# Mutating an antibody Fv against a DUF5629 domain-containing protein

Target, a DUF5629 domain-containing protein from Gammaproteobacteria: MTTLATALESSDMLLIDGLHAFDFTFDANGLLIECMDGRDLKRWKFTAEQVAAAIGAGDEWRLNDDQGEHQLVCLSAVSSDDDDDDEDDYDDEAPDLEAPAER

Starting Fv, with VH and VL each numbered sequentially: VH: QVQLVQSGAEVKKPGASVKVSCKASGYTFTTHIIHWVRQAPGQGLEWMGWIYPRSGDTNYAQKFQGRVTMTRDTSISTAYMELSRLRSDDTAVYYCARGPRLVPGNYLRYPRYWGQGTLVTVSS VL: DIQMTQSPSSLSASVGDRVTITCRASQSIDSFLNWYQQKPGKAPKLLIYAADTLQSGVPSRFSGSGSGTDFTLTISSLQPEDFATYYCQQGSELPLTFGQGTKVEIK

Predicted complex (target, then binder):
Amino acid sequence: MTTLATALESSDMLLIDGLHAFDFTFDANGLLIECMDGRDLKRWKFTAEQVAAAIGAGDEWRLNDDQGEHQLVCLSAVSSDDDDDDEDDYDDEAPDLEAPAER
Amino acid sequence: QVQLVQSGAEVKKPGASVKVSCKASGYTFTTHIIHWVRQAPGQGLEWMGWIYPRSGDTNYAQKFQGRVTMTRDTSISTAYMELSRLRSDDTAVYYCARGPRLVPGNYLRYPRYWGQGTLVTVSS
Amino acid sequence: DIQMTQSPSSLSASVGDRVTITCRASQSIDSFLNWYQQKPGKAPKLLIYAADTLQSGVPSRFSGSGSGTDFTLTISSLQPEDFATYYCQQGSELPLTFGQGTKVEIK
């Protein structure tokens, strides 16, 4: 049976309520997710019990903290042996990340 | 647990090049930016640039443009920084450090987890 | 480039003292200000990011405040292991830039 805990172990990318996590940590103490919402830092903490109670299938999960329900999308970068010049879906919309063009 | 392990100390003559390695473990190497920062003896911290290991894209501080090359080998989770045409004021400890994931909309930039440092001494 | 100026350059304090270090940016960096601790012979250690968010595992006696151009790191009750040099760093734009450092010495 697939659980959110299992999905998190294989995830390279996590979205919460439509925001991309620049970091997330899942351990025995729970789940911490960090995103930028515009120029504001947003952080969500979920207990291990709250993670265990999450409902979902495949990539999409519903999860509650003390403030309410959140939607999580768990994504995996499945191949590192491809030519990375194709870029993943995330890089083509963020020119201000200041990754240099190759000469 | 995130760990960055750097190559050992080096002694070089002026005009030579040095290549420092940084082996990452405890996370998916391709998803996070690697910063390079140096510190001359008794001095503060100086950012040299970054590399995004998935694409190999780099951003170099203007001071080092033309002398620094940052590369990686994703098959062994290792980043490299090469500095050419060395001079005595390049004597410093060189650090690699893992930054955040490269995601849309992230304006927060910080070296979070650091390697142990590599002393490069440039003397005649 | 955004210039970061720390004050003071050094200080001496007793165990138990409240210590305050300030950092000023040459232009607004919103809240994209980080604080690091560095002990002799060691790599820098992230203490605080985004001006006021404490990095995991950092003791709660450390705190940060500020936005825009003026920022403060506070150690509420100085401990012997807090002897170190402290650096601020802006992450608002490239190149990343650091303050010159504040050396904290225990009396």

All structures and outcomes here are computed rather than measured, with each variant judged at its predicted binding interface.

## VH Pro104Gly and VL Phe32Arg

What happens with VH Pro104Gly in CDR-H3 and VL Phe32Arg in CDR-L1? The variant ranks lower than the parent sequence, the best design so far, which is kept. VH Pro104 rests against target His20, and VL Phe32 against target Met36 and Arg39. The variant cannot be placed reliably on the target. Glycine may loosen the loop and arginine may repel target Arg39, but the pair cannot separate these effects.

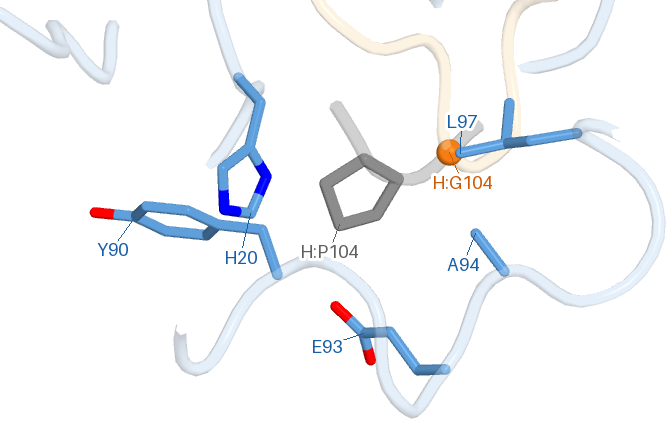
VH Pro104Gly overlaid on the parent's pose near target His20, with the old side chain gray, the new one orange and target residues blue. Here and below, any dashes link polar atoms that lie close in one sampled model; the description keeps to bonds found in a majority of the models.

## VH Asp57Met and VH Arg112Tyr

How do VH Asp57Met in CDR-H2 and VH Arg112Tyr in CDR-H3 fare? Together they rank lower and are dropped. VH Asp57 has no lasting contact, whereas VH Arg112 forms salt bridges with target Asp23 and Glu34. Neutral tyrosine cannot replace that charge pairing, a likely reason the variant's position on the target becomes uncertain.

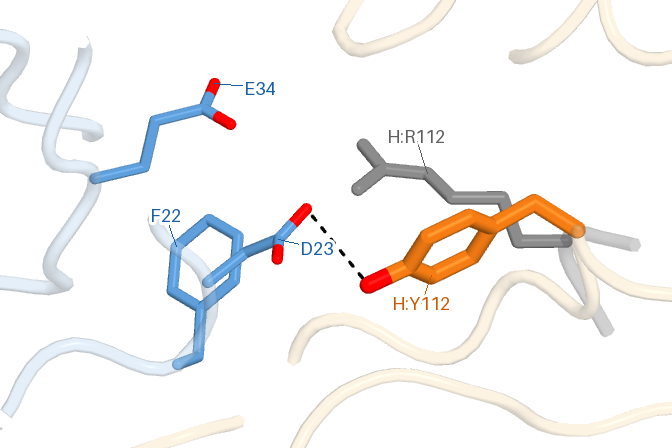
VH Arg112Tyr with target Phe22, Asp23 and Glu34.

## VH Val103Ile

What does one extra carbon do in CDR-H3? VH Val103Ile ranks lower, so valine stays. It nestles among target Met13, His20, Ala21 and Phe22, and with isoleucine no dependable binding mode emerges. Both side chains are hydrophobic and branched, which suggests that the site has little room to spare.

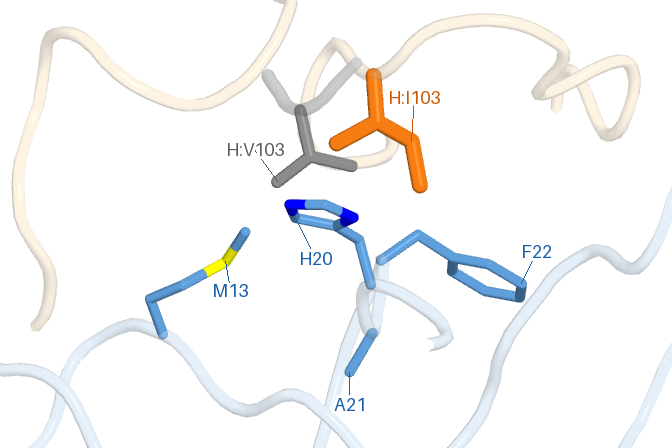
VH Val103Ile with target Met13, His20, Ala21 and Phe22.

## VH Pro104Gly and VL Asp30Asn

What if VH Pro104Gly is paired with VL Asp30Asn in CDR-L1? This variant ranks far lower and is discarded. It gives up the proline that lies against target His20 and neutralizes the aspartate that bridges to target Arg39. Its placement is unreliable, and either loss could be responsible.

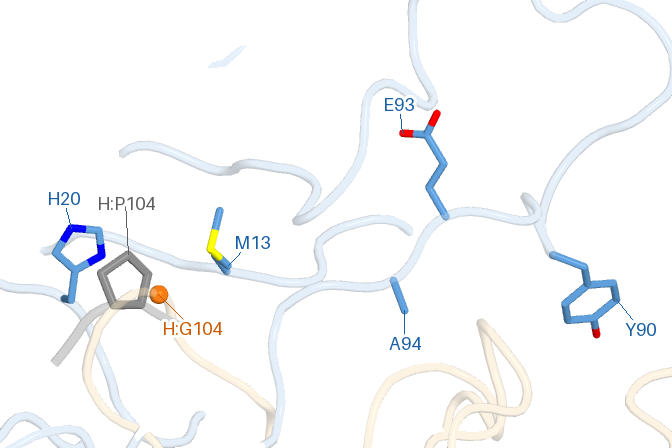
VH Pro104Gly with target Met13, His20 and Tyr90.

## VH Asn59Trp and VH Gly105Asn

Does it matter if CDR-H2 takes VH Asn59Trp and CDR-H3 takes VH Gly105Asn? The ranking hardly moves, and the parent sequence stays. The Fv shifts, but neither residue at VH 59 engages the target consistently, and VH Asn105 only grazes target Met36 and Gly38, as glycine does. Both positions seem peripheral.

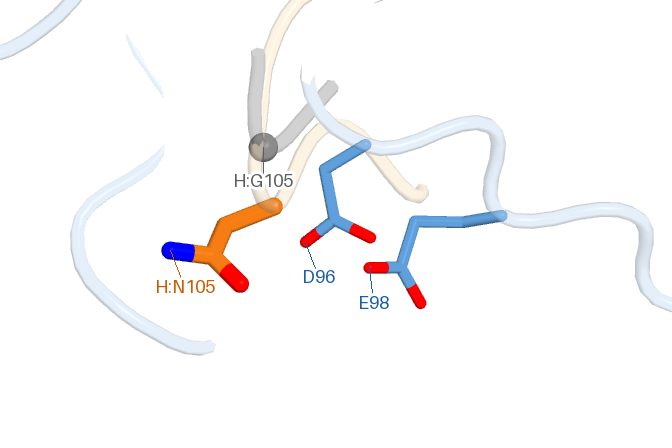
VH Gly105Asn with target Asp96 and Glu98.

## VH Tyr110Ile

What comes of VH Tyr110Ile in CDR-H3? It ranks higher and becomes the parent sequence. Isoleucine leans on target Phe22 just as tyrosine does, while the Fv repositions and VH Asn106 loses touch with that ring. A compact hydrophobic side chain may fit better here, though the contacts alone do not explain the gain.

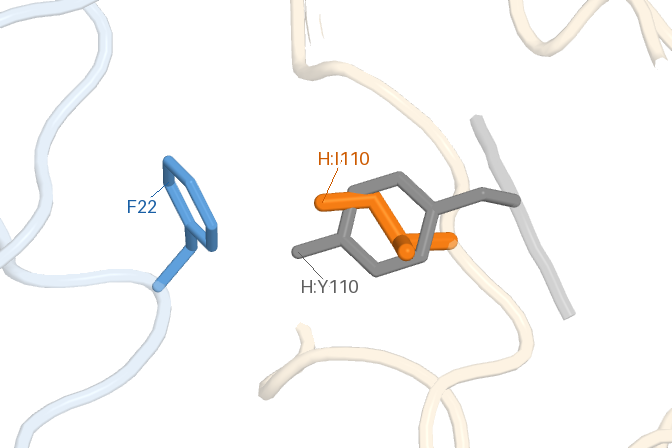
VH Tyr110Ile beside target Phe22.

## VH Arg54Lys and VH Leu102Met

Where do VH Arg54Lys in CDR-H2 and VH Leu102Met in CDR-H3 leave the design? It ranks about level, so neither is kept. As the Fv moves, VH 54 trades contact with target Ala77 for a salt bridge to target Asp84. VH 102 moves from target Ala94 and Pro95 to Leu97, and VH Leu108 reaches target Met36. The target's acidic tail is probably flexible, which could make contacts there worth little.

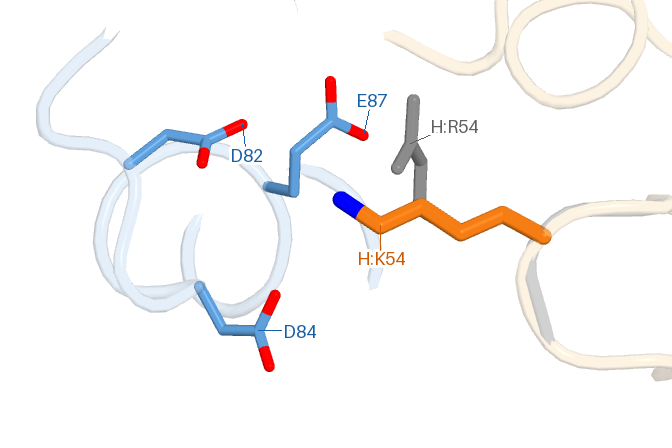
VH Arg54Lys near target Asp82, Asp84 and Glu87, with the parent overlaid on the variant's pose.

## VH Arg101Asp and VL Ile29Met

What follows from VH Arg101Asp in CDR-H3 plus VL Ile29Met in CDR-L1? The variant ranks far lower and is set aside. VH Arg101 hydrogen-bonds to the backbone of target Asp12, pairs backbone to backbone with target Phe22, and lies against target Phe22 and Phe24. VL Ile29 merely brushes target Arg39. With no trustworthy structure for the variant, the likelier cause is the short, negative aspartate placed near target Asp12 and Asp23.

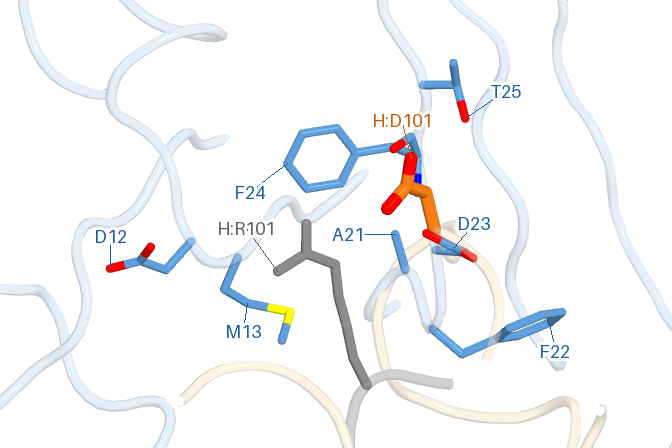
VH Arg101Asp overlaid on the parent's pose, with target Asp12, Phe22, Asp23 and Phe24.

## VH Val103Met and VL Phe32Asp

How does the Fv respond to VH Val103Met and VL Phe32Asp? It ranks far lower, and the parent sequence holds. VH Val103 now sits against target His20 and Phe22, and VL Phe32 covers target Met36 and Arg39. The prediction finds no convincing arrangement for the variant. Methionine may crowd the first site, while aspartate removes the nonpolar surface from the second.

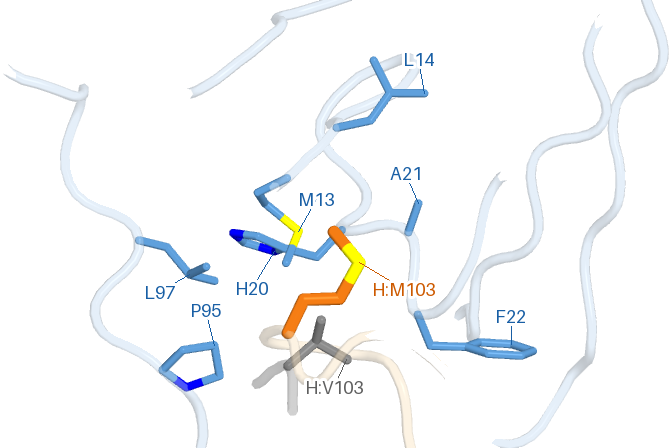
VH Val103Met overlaid on the parent's pose, with target Met13, His20 and Phe22.

## VH Pro100Arg and VH Leu102Met

What do VH Pro100Arg and VH Leu102Met do together in CDR-H3? The rank is essentially unchanged, and neither carries forward. VH Arg100 keeps proline's contact with target Phe22, while VH Met102 lets go of the tail.

In the shifted complex, VH Arg101 stops packing against target Phe22, takes over the salt bridge to target Asp23 from VH Arg98, and hydrogen-bonds to the target Phe24 backbone. VH Thr31 loosens from target Asp12. These exchanges appear to cancel out.

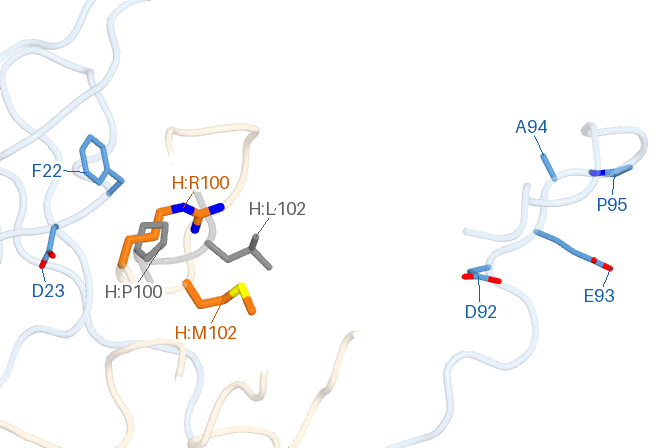
VH Pro100Arg and VH Leu102Met with target Phe22, Asp23, Ala94 and Pro95.

## VH Pro100Asp and VH Val103Arg

What about introducing opposite charges with VH Pro100Asp and VH Val103Arg? Far lower is where this variant ranks, so it is dropped. Both original residues meet target Phe22, and the valine also meets target His20. No reliable complex is predicted. Since arginine is tolerated at VH 100, plausible causes are an acid close to target Asp23, a bulky charge at VH 103, or both.

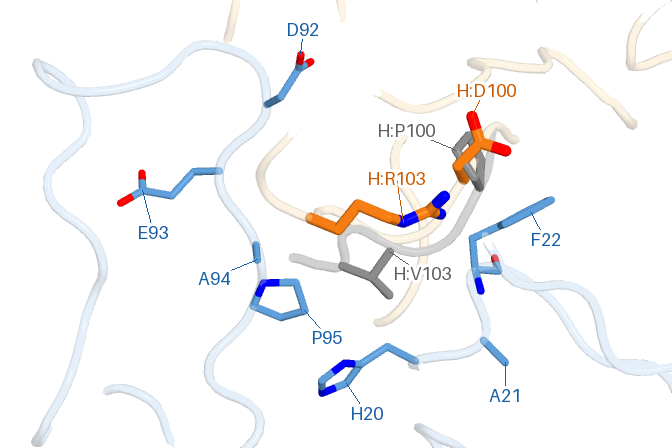
VH Pro100Asp and VH Val103Arg overlaid on the parent's pose, with target His20, Ala21 and Phe22.

## VH Arg54Trp and VH Val103Trp

What is the effect of two tryptophans, VH Arg54Trp and VH Val103Trp? The pair ranks lower and is not retained. VH 54 loses target Ala77, and VH Trp103 keeps target His20 but loses Phe22. The Fv shifts, and VH Pro104 also leaves target His20. This fits a cramped site at VH 103, although the other mutation may contribute.

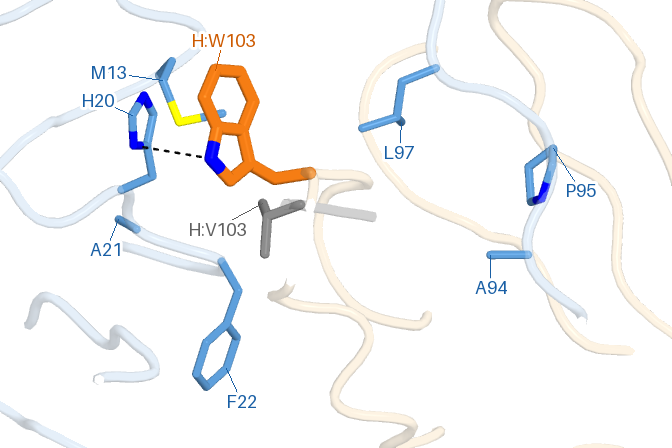
VH Val103Trp with target Met13, His20, Ala21 and Phe22.

## VH Thr58Ser and VH Leu102Asp

How do VH Thr58Ser in CDR-H2 and VH Leu102Asp in CDR-H3 compare with the parent sequence? They rank about the same and are left behind. VH 58 makes no regular contact either way. VH Asp102 abandons target Ala94 and Pro95 and just skims target Arg103. With the Fv repositioned, VH Arg101 bridges to target Asp23, VH Val103 reaches target Ala21, and VH Asn106 regains target Phe22. VH 102 apparently need not be hydrophobic.

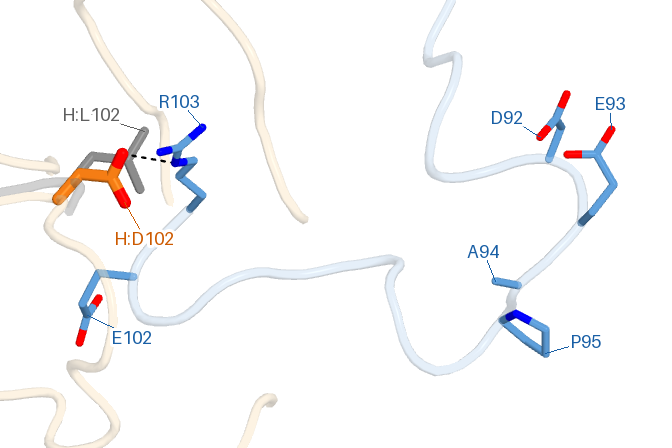
VH Leu102Asp with target Ala94, Pro95 and Arg103.

## VL Phe32Trp and VL Ser92Asn

What results from VL Phe32Trp in CDR-L1 and VL Ser92Asn in CDR-L3? The variant ties, roughly, with the parent sequence, which remains in place. VL 32 loses its hold on target Met36 and Arg39, and VL 92 its faint contact with target Arg39.

The Fv settles differently: VH Asn106 and Leu108 meet target Phe22 as VH Ile110 leaves it, while VH Thr31 and Arg101 release target Asp12 and Phe24, respectively. The new packing may offset the losses, so VL Phe32 does not look indispensable.

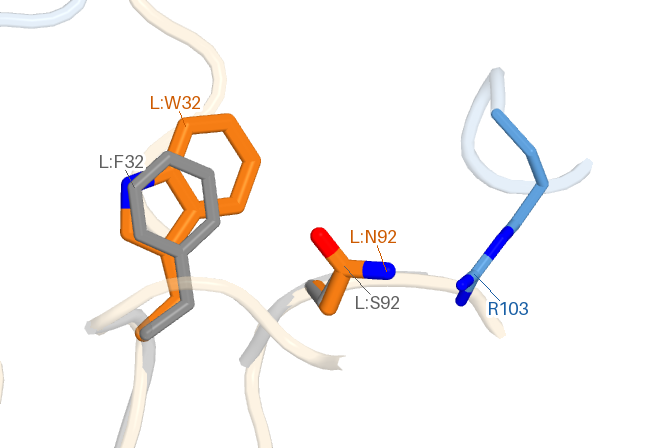
VL Phe32Trp and VL Ser92Asn with target Arg103, the parent overlaid on the variant's pose.

## VH Asp57Glu and VH Leu102Met

Do VH Asp57Glu and VH Leu102Met alter the ranking? Not appreciably, and the parent sequence continues. Neither acid at VH 57 holds onto the target, and VH Met102 gives up target Ala94 and Pro95 as the Fv shifts. These tail contacts again seem dispensable.

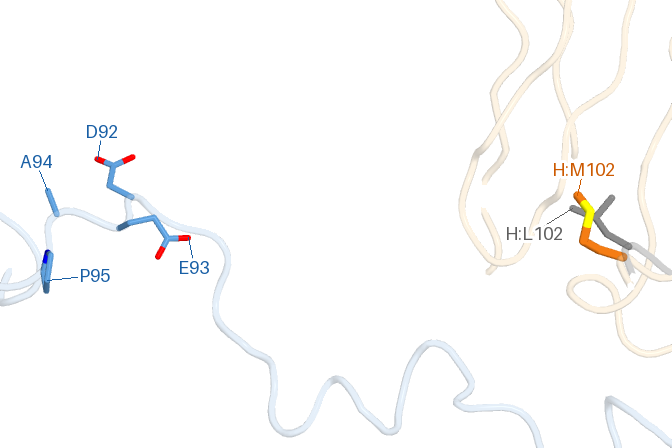
VH Leu102Met with target Glu93, Ala94 and Pro95.

## VH Asp57Gly and VL Tyr49Asn

Where does VH Asp57Gly land when combined with the framework mutation VL Tyr49Asn? The combination ranks far lower and is discarded. VH Asp57 has no stable target partner, but VL Tyr49 hydrogen-bonds to target Glu34 and Arg43 and lays its ring against target Glu34 and Leu41. The variant's binding mode is uncertain. Asparagine lacks both the ring and the reach, making it the stronger suspect.

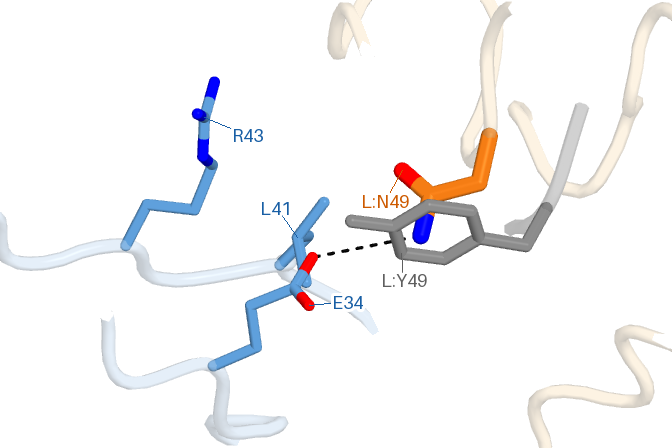
VL Tyr49Asn with target Glu34, Leu41 and Arg43.

## VL Thr53Phe and VL Ser92Asp

What changes with VL Thr53Phe in CDR-L2 and VL Ser92Asp in CDR-L3? This variant ranks higher, and both mutations enter the parent sequence. VL Phe53 offers a broader surface to the same partners, target Leu41 and Arg43. VL Asp92 turns a glancing contact with target Arg39 into a salt bridge, which asparagine could not form.

As the Fv adjusts, VH Asn106 gains target Phe22, VH Leu108 gains target Met36, and VH Arg101 leaves target Phe24. Either mutation, or both, may account for the improvement.

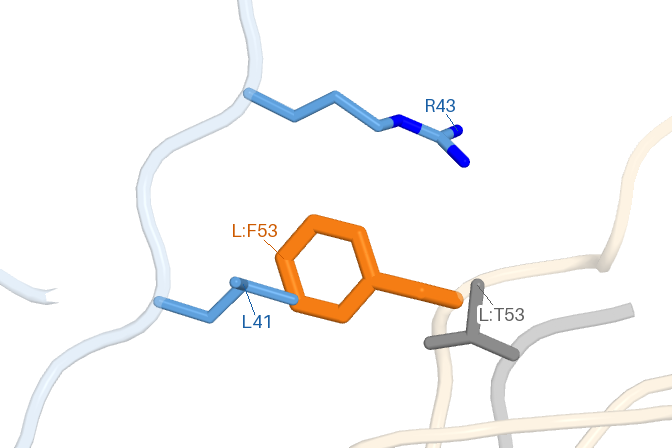
VL Thr53Phe with target Leu41 and Arg43.

## VH Thr31Ile and VH Asn106Glu

How does the design do with VH Thr31Ile in CDR-H1 and VH Asn106Glu in CDR-H3? It ranks higher and takes over as the parent sequence. Where threonine scarcely reaches target Asp12, VH Ile31 presses against target Asp12, Met13 and Ala77. VH 106 moves from target Phe22 to the loop at target Gly38 and Arg39, forming a salt bridge with the arginine.

The complex shifts, and VH Thr28 gains a hydrogen bond to target Asp12. VH Arg101 swaps its bond to the target Asp12 backbone for one to Ala21, while VH His32 loses its hydrogen bond to target Asp23 and VH Val103 leaves target Met13. Added hydrophobic packing and charge pairing both plausibly help, but their shares are unknown.

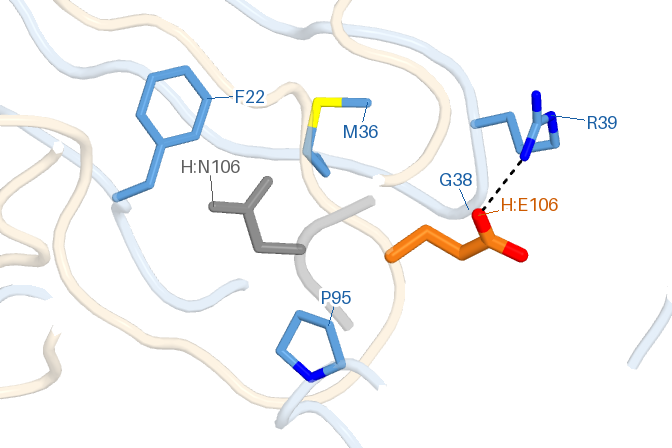
VH Asn106Glu with target Phe22, Met36, Gly38 and Arg39.

## The resulting design

The best design carries VH Thr31Ile, Asn106Glu and Tyr110Ile with VL Thr53Phe and Ser92Asp. It ranks far higher than the starting Fv, and its interface is predicted with confidence.

Final sequence: VH: QVQLVQSGAEVKKPGASVKVSCKASGYTFTIHIIHWVRQAPGQGLEWMGWIYPRSGDTNYAQKFQGRVTMTRDTSISTAYMELSRLRSDDTAVYYCARGPRLVPGEYLRIPRYWGQGTLVTVSS VL: DIQMTQSPSSLSASVGDRVTITCRASQSIDSFLNWYQQKPGKAPKLLIYAADFLQSGVPSRFSGSGSGTDFTLTISSLQPEDFATYYCQQGDELPLTFGQGTKVEIK

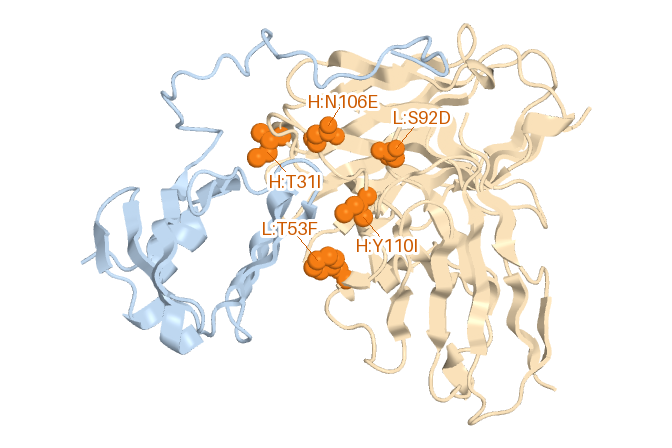
The final complex, with the target pale blue, the Fv pale orange and side chains that differ from the start as orange spheres.

## What this target wants from a binder

Around target His20 and Phe22, the predictions favor compact nonpolar side chains: VH Pro100, Val103, Pro104 and Ile110. The evidence is clearest for isoleucine over tyrosine at VH 110 and valine over isoleucine at VH 103. Nearby, VH Ile31 covers target Asp12 and Met13, and VH Thr28 hydrogen-bonds to target Asp12.

They also favor matched charges. VH Arg98 and Arg112 face the acidic strand residues, target Asp23 and Glu34, while VH Arg101 secures the backbone at target Ala21 and Phe22. The loop at target Arg39 suits acids, supplied by VH Glu106, VL Asp30 and VL Asp92. Aromatic rings at VL 32, 49 and 53 suit the surface running from target Met36 to Arg43.

The predictions argue against enlarging VH Val103. From paired mutations, and so less firmly, they discourage glycine at VH 104, acids at VH 100 or 101, a charge at VL 32, and the loss of VH Arg112, VL Asp30 or VL Tyr49. Contacts with the target's acidic tail appear to offer little.